# A nanobody against the helical face of a CII family regulator

The nanobody in this run covered a mostly helical surface of a CII family transcriptional regulator from Burkholderiales. The site ran along a helix near the target's N-terminus and took in a second helical patch and a nearby loop.

Target sequence: MTAVSATVAERSRKAQSLALQRISATGQNTIADEIGLSAATVSRWVGEDLERACQVLSAAGLKLVPAEMQCFPPRKVAILMELARDHLNQLETVEQLQWE

Starting nanobody (VHH): QVQLVESGGGLVQAGGSLRLSCAASESIEGFSLLGWFRQAPGPEREFVATIITSNGVTYYRNSVKGRFTISRDNAKNTVYLQMNNMKPEDTAVYYCAADDTDGSYWGGGYDYWGQGTQVTVSS

Backbone model:
Amino acid sequence: MTAVSATVAERSRKAQSLALQRISATGQNTIADEIGLSAATVSRWVGEDLERACQVLSAAGLKLVPAEMQCFPPRKVAILMELARDHLNQLETVEQLQWE
Amino acid sequence: QVQLVESGGGLVQAGGSLRLSCAASESIEGFSLLGWFRQAPGPEREFVATIITSNGVTYYRNSVKGRFTISRDNAKNTVYLQMNNMKPEDTAVYYCAADDTDGSYWGGGYDYWGQGTQVTVSS
């Protein structure tokens, strides 16, 4: 696992890799049909425009994630982690009392 | 630890051909993508070509389509870039790259890189 902070270039390449894998799995013809374009138009976009689009979006502070992924702001993650920690501490305390 | 080692770079006249090789220290069937990037003098590496290992689908930067071909030999753990009809603008350090995720967000992004091989196309 890479421990370095994401840069615009790294974020862009991650987005491109994800896009290429998902476009390949779905199929260019299927994508073209769904968005009302020819397969040739989709293929040209992938070869001409995808890299630049990923760069622009990454430079704008955005990242690409699969549609099924839920994303939370870091503050909300910190809150959820604090609540989970409190819950685990309470469970250990209850178990200790209940064993008597 | 995965290692990727490029070879086959050099000096070529415009219109000439070169074939780059990238030998992997592990089976390339374990990667989801194998690909090539290049960096001319300037700030960023740019995408050149990739092959999806599960289905063999290839993608190319449009400026190299019809001139460059990515291929692989699983038995030799090697990915190739055949570069034909080369132009001065193809001059760059070429990097082999690999991604071992299956489209998940948690890894990926061409995490494995070679050290690069210089390709110079004289006009």

Residues are numbered sequentially along each chain, without an antibody numbering scheme. All structures and outcomes here were computed, so gains and losses refer to predictions and never to measured affinity.

A script chose the substitutions, and each variant was built on and compared with the working design, the best one up to that point. Target residues are labelled as such, and all others belong to the binder.

## Along the target's N-terminal helix

The first variant combined Y59F in CDR2 with T101S in CDR3. Y59 had lain against target L20, S24 and V46 and hydrogen-bonded to the backbone of target S24, while T101 only grazed target Q21. The pair gave a predicted gain and became the working design. F59 gave up the hydrogen bond but added target I23 to its contacts, and S101 hydrogen-bonded to target Q21. A plain aromatic ring may have suited this largely nonpolar patch, though either substitution could have been responsible.

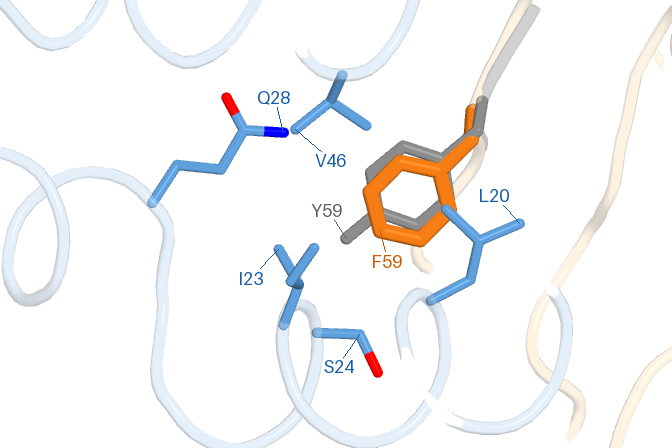
Y59F beside target L20, I23, S24 and V46, with the old side chain gray, the new one orange and target residues blue. In every panel, a dashed line is a polar contact in that particular model; only those that persist from model to model count as bonds in the text.

L33Q, S101V, D102E and Y110A came next. L33 had rested on target S17 and Q21, and Y110 on target R13 and S17; S101 had its hydrogen bond to target Q21, which D102 only brushed. This was another predicted gain, and all four were carried forward. Q33 hydrogen-bonded to both the side chain and backbone of target S17, V101 packed against target Q21, E102 had no stable partner, and A110 grazed target K14. The backbone of G109 gained a hydrogen bond to target K14, while S32 and G103 lost theirs to target Q21. Glutamine plausibly matched this polar stretch better than leucine, but its share of the gain was not isolated.

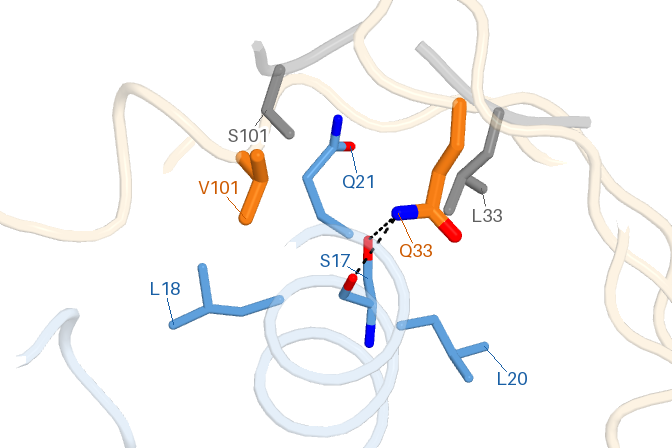
L33Q and S101V with target S17, L18, L20 and Q21.

## CDR1 and the base of CDR3

E29S was paired with D99L. E29 had no lasting contact with the target, whereas D99 formed a salt bridge with target R13 and a hydrogen bond with target S17. A large predicted loss followed, and the complex could not be modelled with confidence. Leucine could make neither of the aspartate's bonds, but this variant alone could not show which substitution mattered.

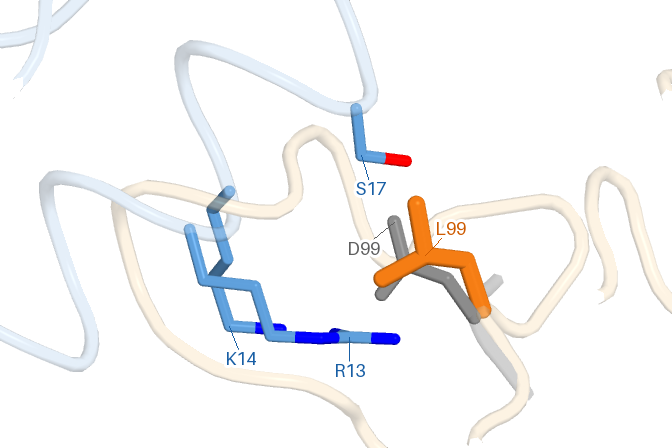
D99L near target R13, K14 and S17, overlaid on the earlier pose.

E29S was also tried with S32D, which replaced a CDR1 serine at the fringe of target Q21. The predicted loss was again large, with no reliable binding mode. Contacts explained little here. The shared E29S came under suspicion, perhaps through an effect on the shape of CDR1.

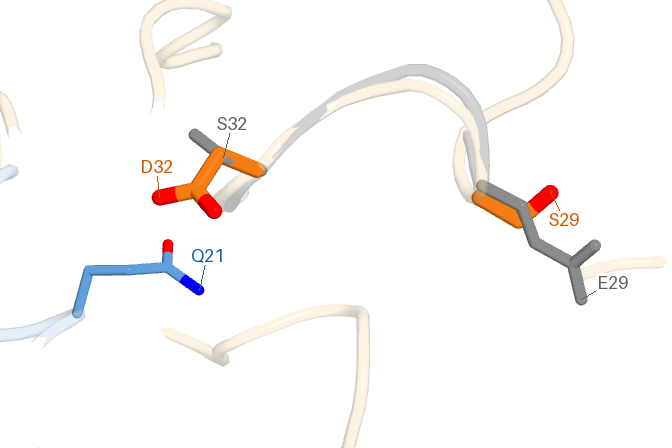
S32D and E29S with target Q21, overlaid on the earlier pose.

## The CDR3 tip and the target loop

One variant carried S54N, Y105L, G108W and A110Y. Y105 had packed against P66 and M69 in the target loop, while S54 skimmed target Q21, and G108 and A110 skimmed target K14. The set was dropped after a predicted loss. W108 lay against target K14 and N54 stayed peripheral, but L105 and Y110 made no steady contact. Losing the tyrosine's hold on the loop may have outweighed what the tryptophan added.

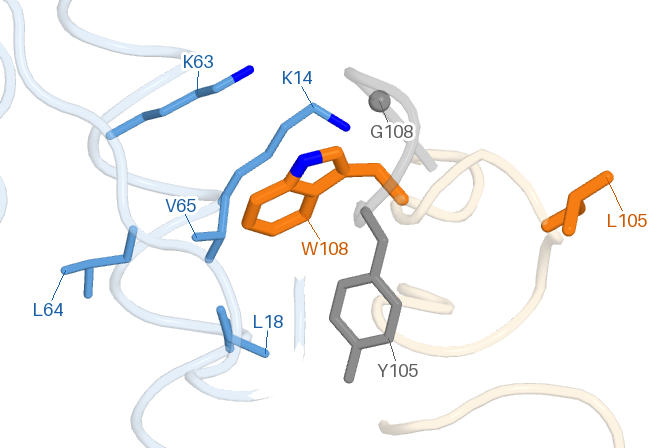
Y105L and G108W near target K14, L18 and K63, with the old binder laid onto the new pose.

S32D returned alongside W106G, replacing the serine at the edge of target Q21 and a tryptophan that no longer held any target contact. The prediction was essentially unchanged, and the working design was kept. D32 remained marginal, G106 just reached target K63, and V101 picked up target S17. The bulky tryptophan appeared dispensable, and the tolerance of D32 here strengthened the suspicion of E29S.

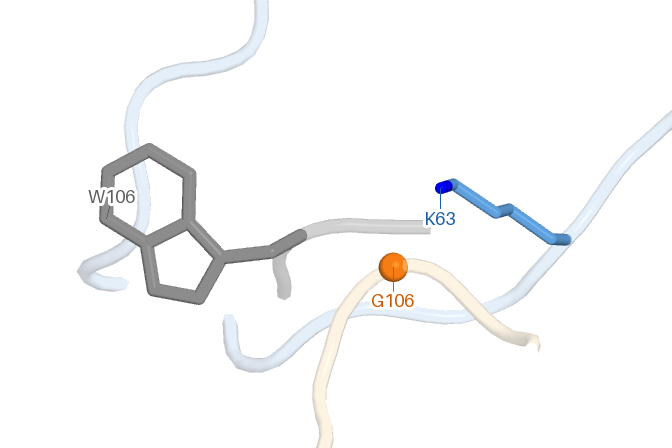
W106G beside target K63.

S104G and Y105E changed a serine with no stable partner and the tyrosine resting on target P66 and M69. They produced a large predicted loss and no dependable model of the complex. Glutamate probably matched those nonpolar residues poorly, especially near the acidic target E68, and glycine may also have loosened CDR3.

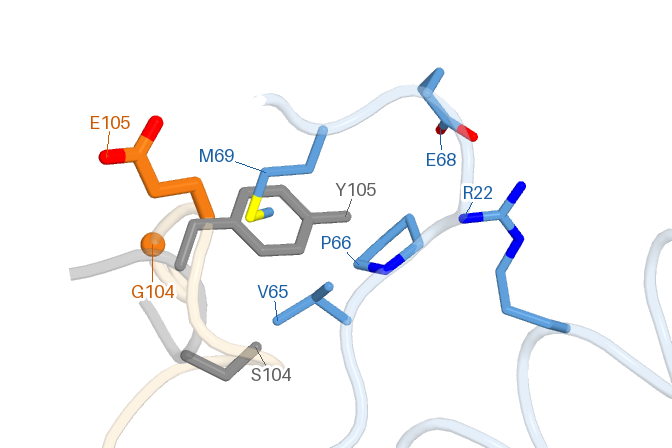
Y105E and S104G near target P66, E68 and M69.

Y105W enlarged the ring that sat on target P66 and M69, while S54I replaced the serine skirting target Q21. Here too the predicted loss was large. The binder shifted, with W105 lying on target P66 and E68 instead of M69, and I54 still hardly engaged. Aromatic character alone seemed insufficient at position 105, perhaps because the larger ring did not fit in the same way.

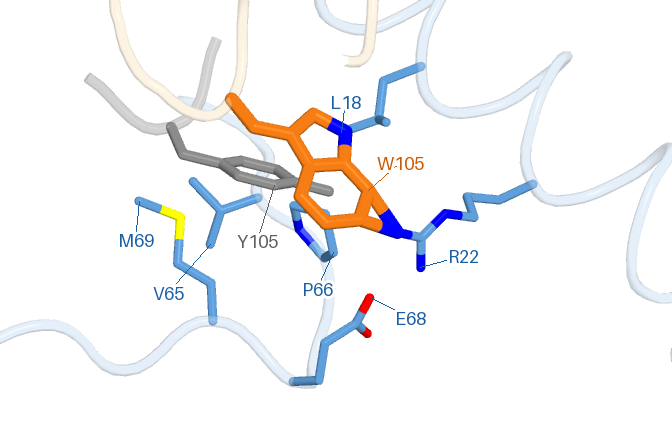
Y105W among target R22, P66, E68 and M69.

## Around target R13 and S17

S54D and D99G altered the peripheral serine near target Q21 and the aspartate bonded to target R13 and S17. The variant came out about level in the prediction and was not adopted. D54 stayed at the margin, G99 made no lasting contact, and G109 lost its hydrogen bond to target K14. New packing of I52, V101 and Y105 on target S24, S17 and L18, respectively, may have compensated. The salt bridge from D99 thus looked less necessary than its chemistry suggested.

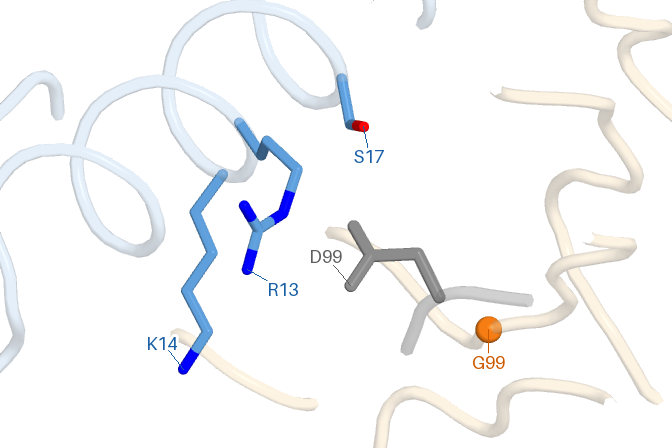
D99G with target R13, K14 and S17.

Q33F replaced the glutamine hydrogen-bonded to target S17, and G107R a glycine with no steady contact. The result was a predicted loss. F33 still leaned on target S17 but could not replace the hydrogen bonds, D99 also lost its bond to that serine, and R107 found no partner. New hydrogen bonds from S32 to target Q21 and from Y105 to the backbone of target L64 did not make up the difference. Target S17 seemed to favor a polar neighbor, though G107R may have contributed.

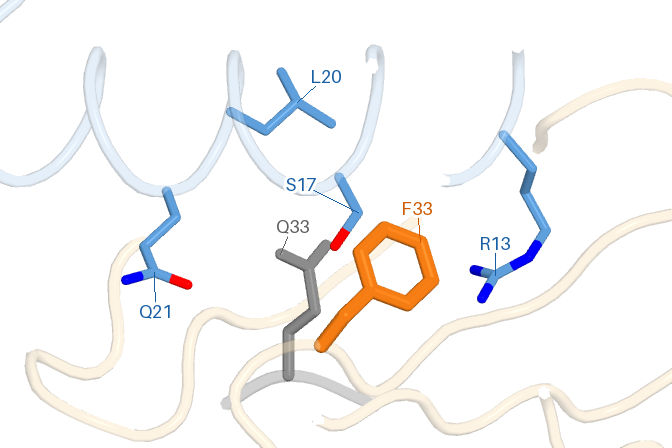
Q33F near target R13, S17, L20 and Q21.

## CDR2, CDR3 and the patch around target L20

T50D, I52L, F59L and D111E were made together. T50 had grazed target L20, I52 had packed on target Q21, and F59 had covered target L20, I23, S24 and V46. D111 formed a salt bridge with target R13, close to the like-charged target E10. The combination brought a large predicted loss, leaving the binder's placement uncertain. Removing the ring and adding a charge beside target L20 could both have harmed the nonpolar patch.

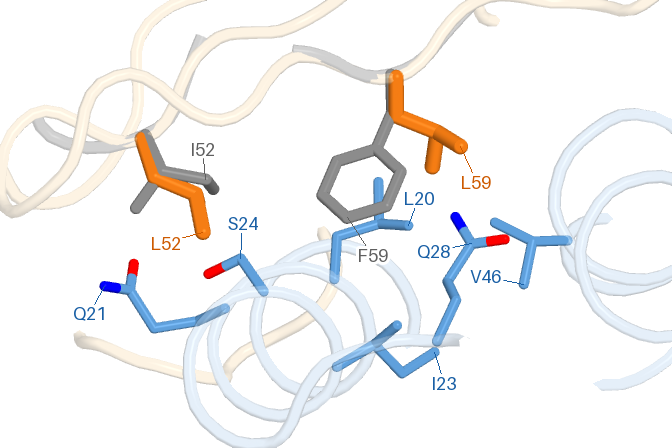
F59L and I52L near target L20, Q21, S24 and V46, overlaid on the earlier pose.

F59E and Y105N replaced the rings on the target L20 patch and on target P66 and M69. No trustworthy complex emerged, and the predicted loss was large. Both nonpolar surfaces would have faced polar side chains, so either change might have been enough.

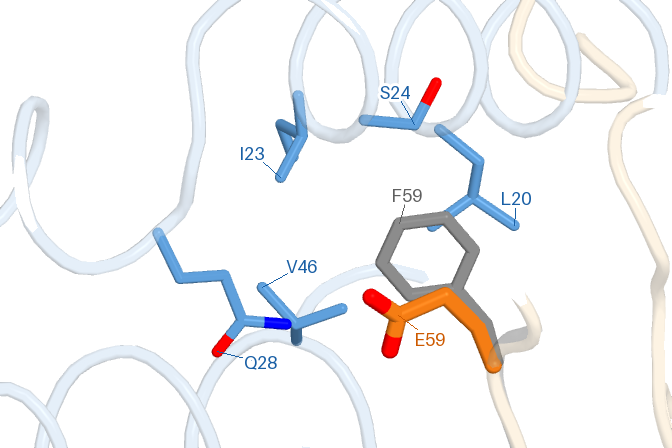
F59E near target L20, I23, S24 and V46, overlaid on the earlier pose.

T50I and F59W put more hydrophobic bulk where T50 had brushed target L20 and F59 had covered the patch around it. This also gave a large predicted loss without a settled binding mode. Crowding was a plausible cause, suggesting that shape mattered here as well as hydrophobicity.

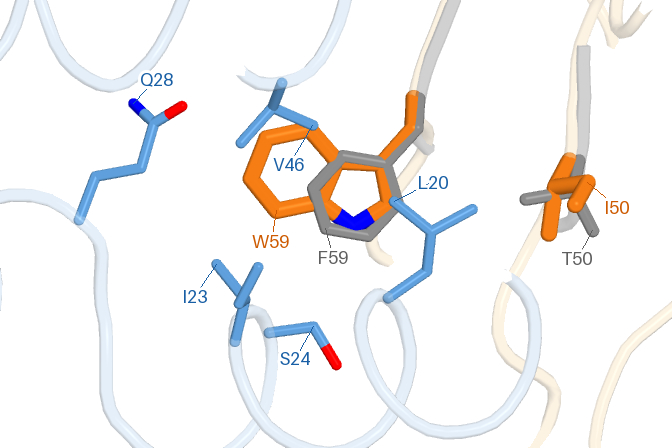
F59W and T50I with target L20, I23, S24 and V46.

Y105W was tested with S104A, changing the tyrosine on target P66 and M69 and its noncontacting neighbor. The predicted loss was large and the model unreliable. Tryptophan had now fared badly with two different partners, which pointed toward W105 itself.

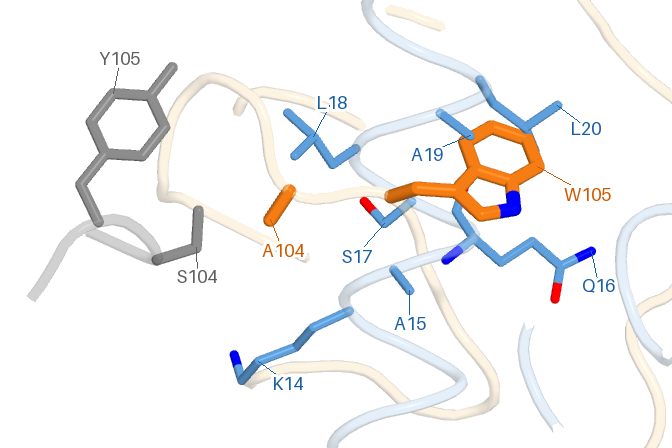
Y105W and S104A with target K14, S17 and L18, overlaid on the earlier pose.

Another variant combined S32L, V101I, Y105S and A110Y. V101 had packed on target Q21 and Y105 on the target loop, while S32 and A110 lightly touched target Q21 and K14, respectively. A large predicted loss left no credible pose to inspect. Serine was probably too small to cover the loop, although added bulk at the other positions could also have interfered.

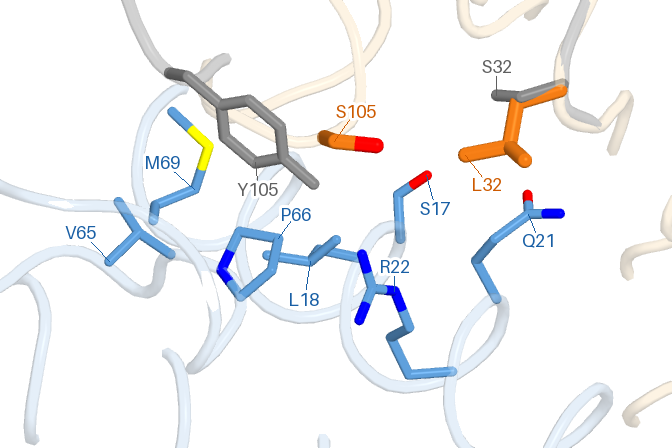
Y105S and S32L near target Q21, P66 and M69, overlaid on the earlier pose.

I52Q replaced the isoleucine against target Q21, and A98D an alanine with no stable target contact. The two yielded a large predicted loss and an uncertain complex. Glutamine may have weakened CDR2 packing, or a charge at the base of CDR3 may have disturbed the nanobody itself.

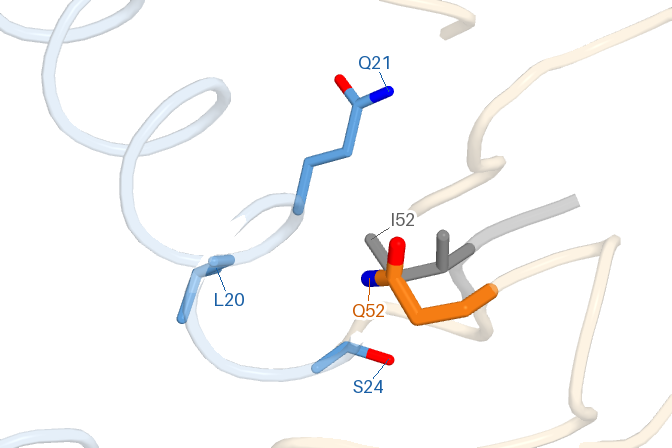
I52Q beside target L20, Q21 and S24.

F59D and D111T changed the ring on the target L20 patch and the aspartate paired with target R13. Once more the predicted loss was large, and the binder could not be placed reliably. A short, charged side chain probably suited the patch poorly, and threonine could not have kept the salt bridge.

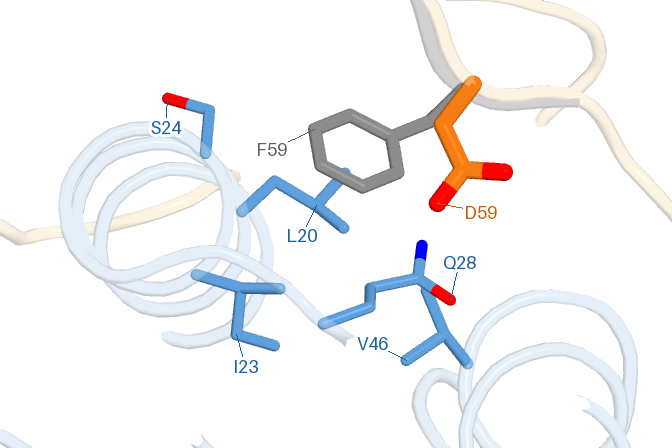
F59D near target L20, I23, S24 and V46, overlaid on the earlier pose.

## CDR3 between the target helix and loop

D99L was combined with G103P. D99 had been bonded to target R13 and S17, and G103 had no steady contact. The pair delivered a predicted gain and became the working design. L99 only grazed the aspartate's former partners, but P103 packed against target L18, P66 and M69. E102 formed a salt bridge with target R22, I52 and V101 added contacts with target S24 and S17, respectively, and G109 lost its bond to target K14. Proline may have filled a nonpolar spot while stiffening CDR3, though it was never tested alone. Leucine was tolerated here, further implicating E29S in the earlier loss with D99L.

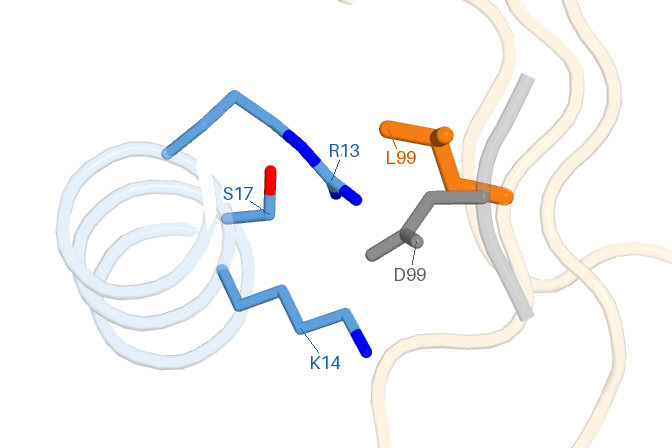
D99L with target R13, K14 and S17.

## What this target wants from a binder

The D99L and G103P variant was the best overall, a large predicted gain over the start, with a moderately confident modelled interface. It also carried L33Q, Y59F, D102E, Y110A and valine in place of the original T101.

Final sequence: QVQLVESGGGLVQAGGSLRLSCAASESIEGFSQLGWFRQAPGPEREFVATIITSNGVTFYRNSVKGRFTISRDNAKNTVYLQMNNMKPEDTAVYYCAALDVEPSYWGGGADYWGQGTQVTVSS

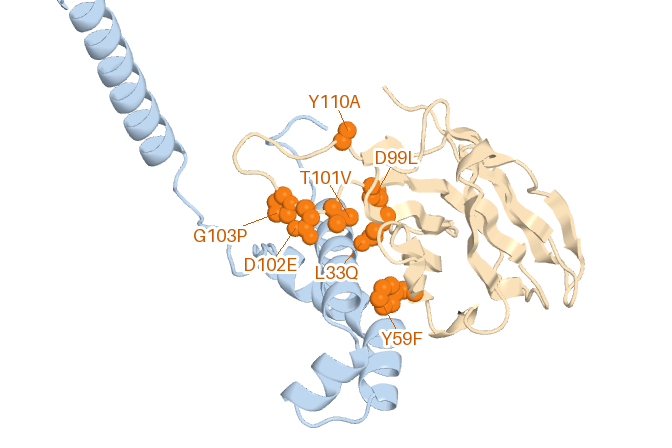
The final complex, with the target pale blue, the binder pale orange and side chains that differ from the start as orange spheres.

The predictions favored nonpolar cover on two target patches: F59 on L20, I23, S24 and V46, and P103 with Y105 around L18, P66 and M69. Between them, they favored a hydrogen-bonding Q33 at target S17 and Q21, with I52 and V101 packed along the same helix.

Acidic E102 and D111 met target R22 and R13, whereas position 99 did not need a charge. The framework contributed too, with F37 and W113 on target R13, F47 on target Q16 and L20, R61 paired with target E51, and N62 hydrogen-bonded to the backbone of target R44 and G47. These framework residues were never varied.

Since substitutions always came in groups, the cautions are inferences. The predictions favored keeping E29 despite its lack of contacts, avoiding phenylalanine at position 33, and avoiding smaller, acidic or bulkier replacements for F59 and Y105.